Q: The target is prophage pi2 protein 40: MEITLTIDGKEIPFKSTGAAVKRYMAQFQRDLLKDIMKMGVANIDFDNMTEEQAIEWMRDHIDFNMFYDVAWVYAKTANPAIPEPFTWLDSFDEFPILDVIEPLQELLIKTIGSKKK

The starting minibinder is: NESKYEKFFETDPGRLFAILFGIFARLIKQLPDDDPDVREAKKMVEEYEKSGNLSVFVEVLSKMAMVLLRNQ

Structure prediction before any mutation:
């Protein structure tokens, strides 16, 4: 599955293949599936928090860096000529991570769902 | 009066959790029903999708995440 996004005025292709999890592990020494799923695990009762406390808790517990790494994995899969993650991200003046990840969720679902087949 | 959680999803962390919820819900629906924990997670997702009860959002998200981790 491949999609193209416009990021910082540039057309960037992103692709999911069977290699996505292994590419993430090789580059970052972490398990992509565990990183994503562990982010959803929370042992906290928001009903006993004010709205401001809940927002502060989430801001402190979310690591957006993982999603930059995910974006690179799919971009590298689509275009093997792009450089390593830091240099690649540094080529953009703006990288609006949530606007990038939202459409990439389709690739993530295919990557995670294919493991159970 | 705005609900406690309406501003929650307007924030960057809240948007991310909403994206994760959508991803996990679609994955849970792909799992076979022969595991009681999978059946429970599917039921919790369906109830949340019908009610929109934001007070249980994190509980449902966490249940899905734990079931998905165990089914790796």

A: All the structures and binding outcomes here are predicted, not measured.

Q: What does S62N do in the binder's fourth helix?

A: Ser62 hydrogen-bonds to the target backbone at Gly40 and Ala42. The mutant ranks about level with the start, which remains the working design. Asparagine keeps the Ala42 bond and trades the other for contact with target Val41, perhaps an even exchange.

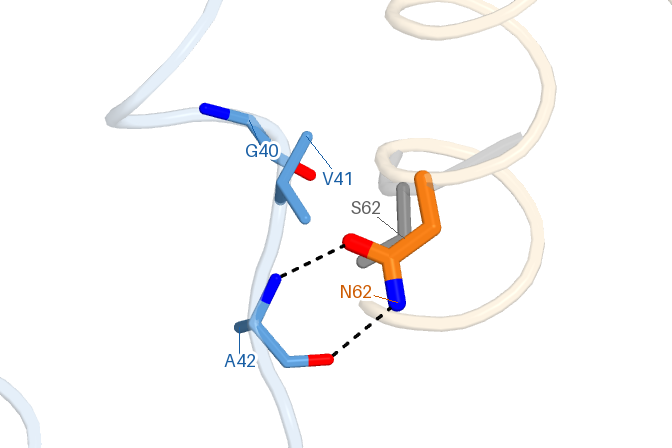
S62N beside target Gly40, Val41 and Ala42, with the old side chain gray, the new one orange and target residues blue. Throughout, dashed lines are the polar contacts of just the one model drawn; the text follows the consensus of the predictions, so the two can differ.

Q: And N71I, at the end of that helix?

A: The backbone of Asn71 hydrogen-bonds to target Lys116. The ranking hardly moves, so asparagine stays. Isoleucine loses the bond and only grazes target Lys117, suggesting that the bond contributes little.

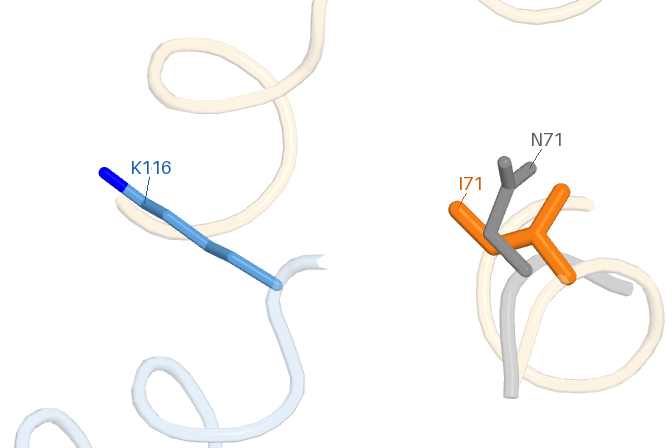
N71I near target Lys116.

Q: What about I19V in the second helix?

A: Ile19 rests against target Glu102. This mutant ranks lower and is dropped. Valine still touches Glu102, but with one carbon fewer it may fit less snugly. Binder Lys7 also loses a backbone hydrogen bond, though S62N loses it too without penalty.

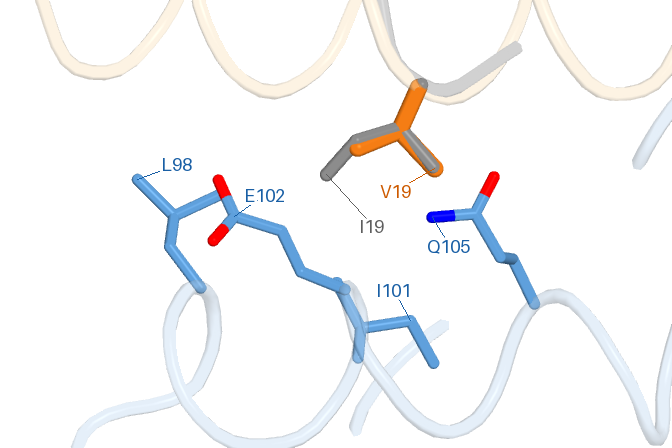
I19V with target Leu98, Ile101, Glu102 and Gln105.

Q: How does L27Y fare, further along that helix?

A: Leu27 lies against target Ile109 and Ile112. Tyrosine ranks far lower and is discarded. The mutant cannot be placed reliably on the target, so its contacts are unknown. A bulky ring with a polar tip may not fit this hydrophobic patch.

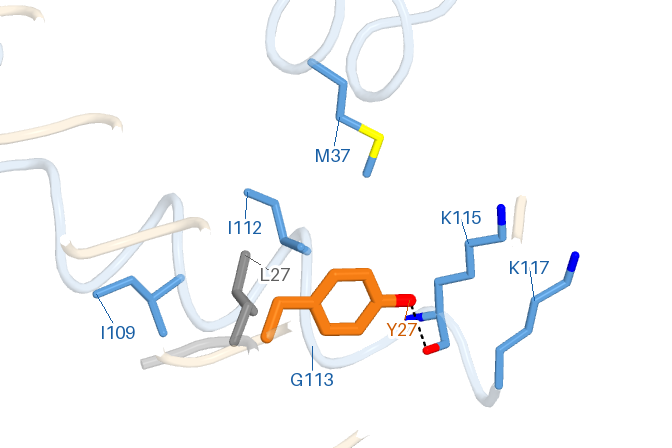
L27Y with target residues including Ile109, Ile112 and Gly113.

Q: What happens with Q72L at the binder's C-terminus?

A: Gln72 touches target Leu33 and Met37. The rank is essentially unchanged, and glutamine stays. Leucine contacts only Leu33, so a greasier tail seems to offer little.

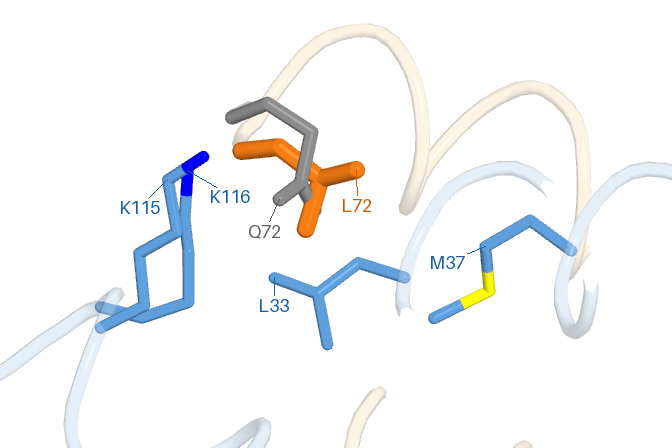
Q72L with target Leu33, Met37, Lys115 and Lys116.

Q: And R26K, in the second helix?

A: Arg26 forms a salt bridge with target Glu106 and leans on Ile109. Lysine ranks about the same and is not adopted. It keeps the Ile109 contact without the salt bridge, which suggests that this charge pair is dispensable.

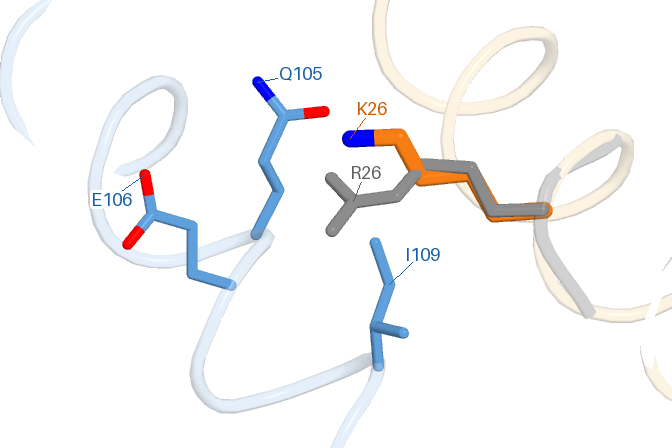
R26K with target Gln105, Glu106 and Ile109.

Q: What does F8W do in the first helix?

A: Phe8 sits against target Met58. The mutant ranks alongside the working design, so phenylalanine remains. The larger ring also reaches target Phe46, while binder Lys7 loses its backbone bond to target Glu51. Extra contact alone evidently need not help.

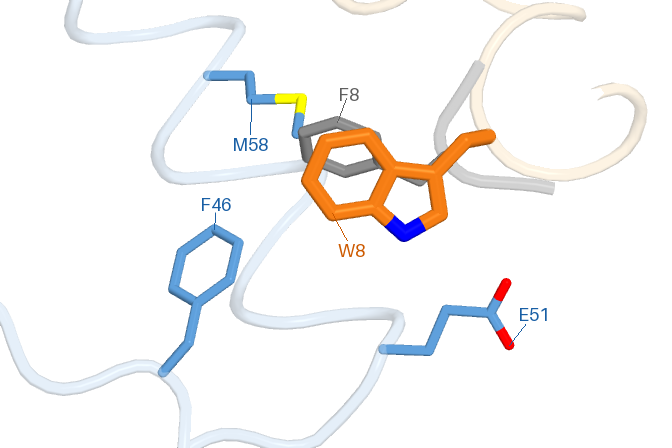
F8W with target Phe46, Glu51 and Met58.

Q: What about L27V, back in the second helix?

A: Leu27 contacts target Ile109 and Ile112. Valine ranks higher, and this mutant becomes the working design. It keeps both contacts, and binder Ile23 now reaches target Leu108. Given the tyrosine result, a compact hydrophobic side chain probably lets the helix settle better. The Leu108 contact is not a sufficient explanation, since it also appears with I19V.

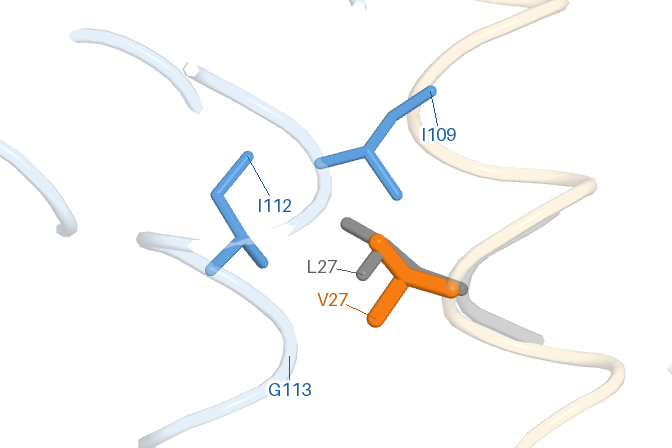
L27V with target Ile109, Ile112 and Gly113.

Q: How does Y5L compare with that design?

A: Tyr5, in the first helix, rests on target Phe46. The mutant ranks higher, so Y5L joins L27V in the working design. Leucine instead meets target Glu51 and Ile55. Binder Lys4 swaps a hydrogen bond to the target backbone for a salt bridge with target Glu52, and binder Phe8 gains target Ile55 and Arg59, although binder Thr11 and Pro13 give up contacts. The smaller side chain may seat the first helix better along this target helix.

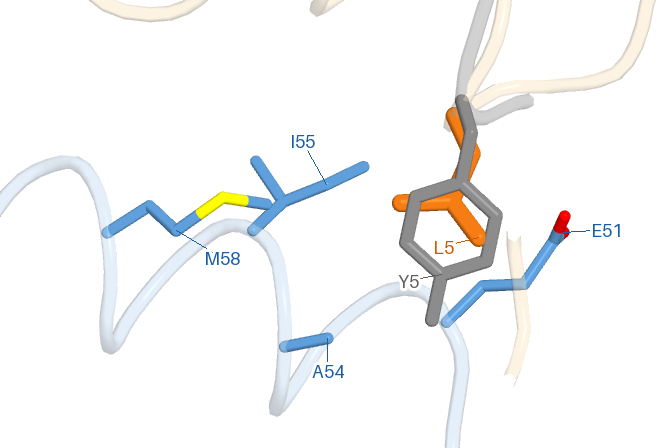
Y5L, with the old binder laid onto the new pose, beside target Glu51, Ala54, Ile55 and Met58.

Q: And S62V, in the fourth helix?

A: Ser62 now touches target Ala42 and hydrogen-bonds to its backbone. Valine makes no real difference to the rank and is left out. It contacts target Met39, Ala42, Phe46 and Trp57, but the bond goes, as do some contacts elsewhere. The gains and losses plausibly cancel.

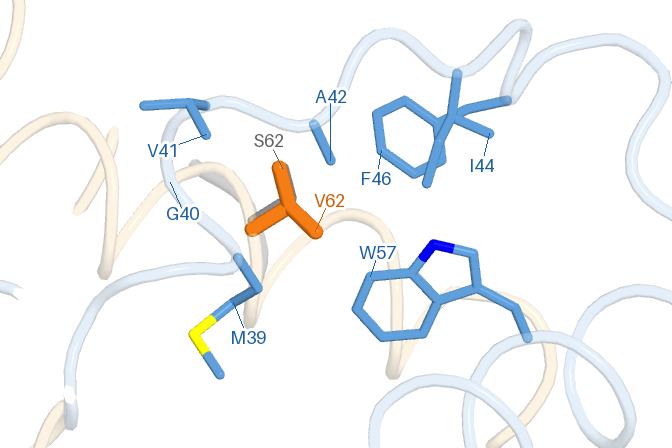
S62V with target residues including Met39, Ala42, Phe46 and Trp57.

Q: What comes of I23S in the second helix?

A: Ile23 nestles against target Gln105, Leu108 and Ile109. The ranking holds steady, and isoleucine stays. Serine hydrogen-bonds to Gln105, while binder Arg15 pairs with target Glu102 and binder Leu16 and Ile19 reach target Ile101. Together these may make up for the lost packing.

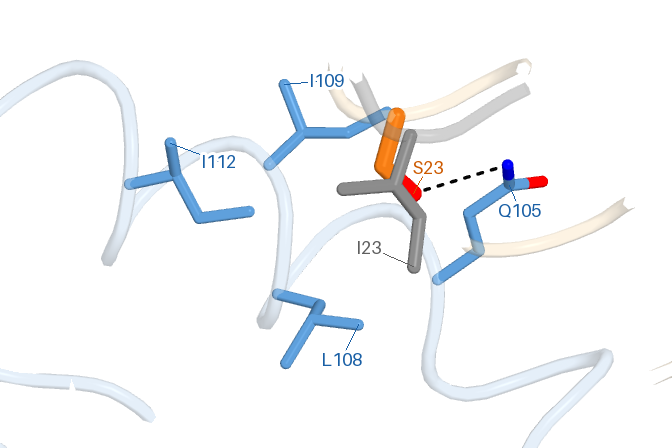
I23S with target Gln105, Leu108, Ile109 and Ile112.

Q: What about L5F in the first helix?

A: Leu5 touches target Glu51 and Ile55. Phenylalanine ranks lower, so leucine is kept. The ring contacts target Phe46, Thr50, Glu51 and Ala54 but misses Ile55. Binder Lys4 returns to bonding with the target backbone and loses its salt bridge, and binder Phe8 loses target Arg59. This resembles the tyrosine arrangement, suggesting that either ring holds the helix in a less favorable position.

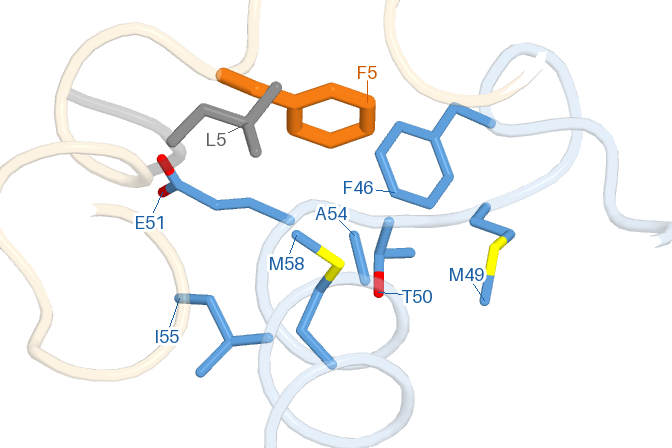
L5F with target residues including Phe46, Thr50, Glu51, Ala54 and Ile55.

Q: And P13E, near the start of the second helix?

A: Pro13 lies against target Phe64. The two versions rank about equally, and proline remains. Glutamate keeps the same contact, so it apparently does not depend on the proline ring.

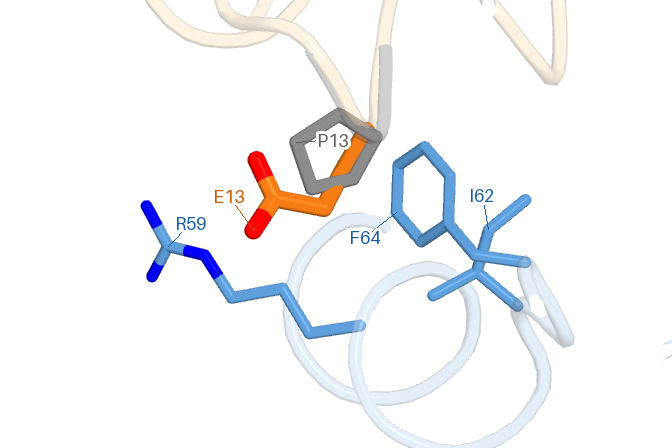
P13E with target Arg59, Ile62 and Phe64.

Q: What does A65G do in the fourth helix?

A: Ala65 sits on target Gly40 and Val41. Glycine leaves the rank much as it is and is not carried forward. It only brushes target Met37 and Val41, but binder Ser62 gains a backbone hydrogen bond to Gly40 and contact with Val41, which may compensate.

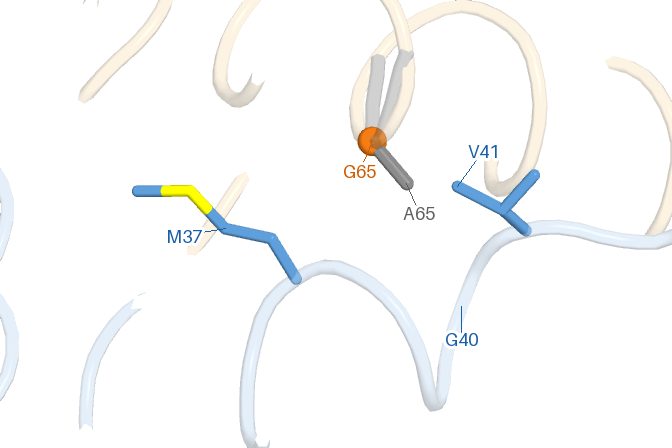
A65G with target Met37, Gly40 and Val41.

Q: How about Q72M at the tail?

A: In the working design, Gln72 touches target Met37 and Lys115. The mutant ranks similarly, so glutamine stays. Methionine adds target Leu33 and Lys34, but a chain end may be too mobile for such contacts to count.

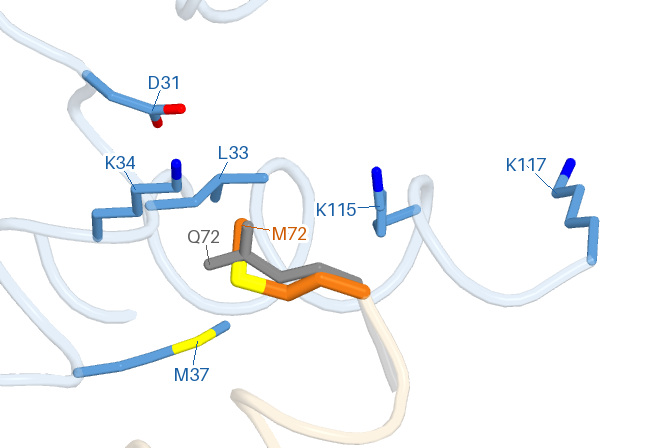
Q72M with target residues including Leu33, Lys34, Met37 and Lys115.

Q: And Q30A, at the end of the second helix?

A: Gln30 makes only glancing contact with target Ile109 and Gly113. Alanine ranks lower and is rejected. It has no consistent target contact. Elsewhere, binder Leu5 loses target Ile55, while binder Arg15 and Val58 gain contacts. These mixed changes do not clearly explain the drop.

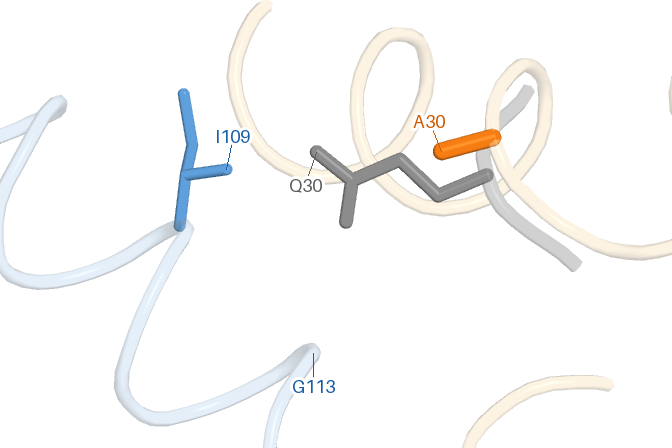
Q30A with target Ile109 and Gly113.

Q: Which design comes out best overall?

A: The one carrying L27V and Y5L, which ranks far higher than the start and has a confidently predicted interface: NESKLEKFFETDPGRLFAILFGIFARVIKQLPDDDPDVREAKKMVEEYEKSGNLSVFVEVLSKMAMVLLRNQ

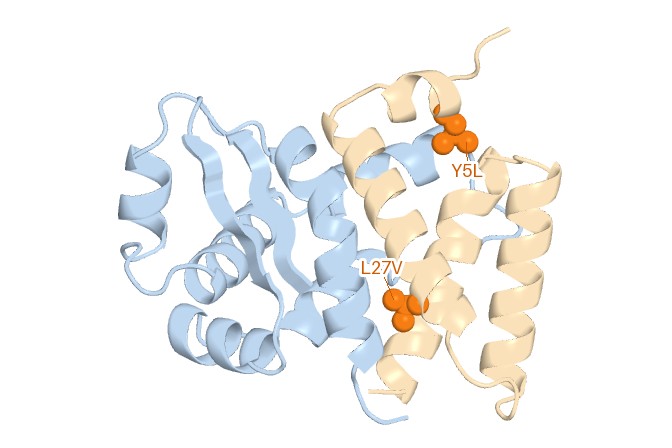
The whole final complex, with the target pale blue, the binder pale orange and the Y5L and L27V side chains as orange spheres.

Q: What does this target want from a binder?

A: The predictions favor a broad, mostly hydrophobic face. Binder Phe8, Leu16 and Phe17 cover the target region around Met58, Ile62 and Phe64. Binder Leu20, Phe24 and the fourth helix cover the target stretch around Met37 and Met39. Most of these positions are never mutated here, so their role is inferred from contacts.

The clearest preferences concern fit. Binder position 27 favors compact valine against target Ile109 and Ile112, and position 5 favors leucine against target Glu51 and Ile55. Binder Ile19 and Gln30 are best kept rather than shortened to valine and alanine. Positions 8, 13, 23, 26, 62, 65, 71 and 72 tolerate the substitutions tried without benefiting. For predicted binding, avoid tyrosine at 27 above all, avoid tyrosine or phenylalanine at 5, and do not assume that more contacts mean a higher rank.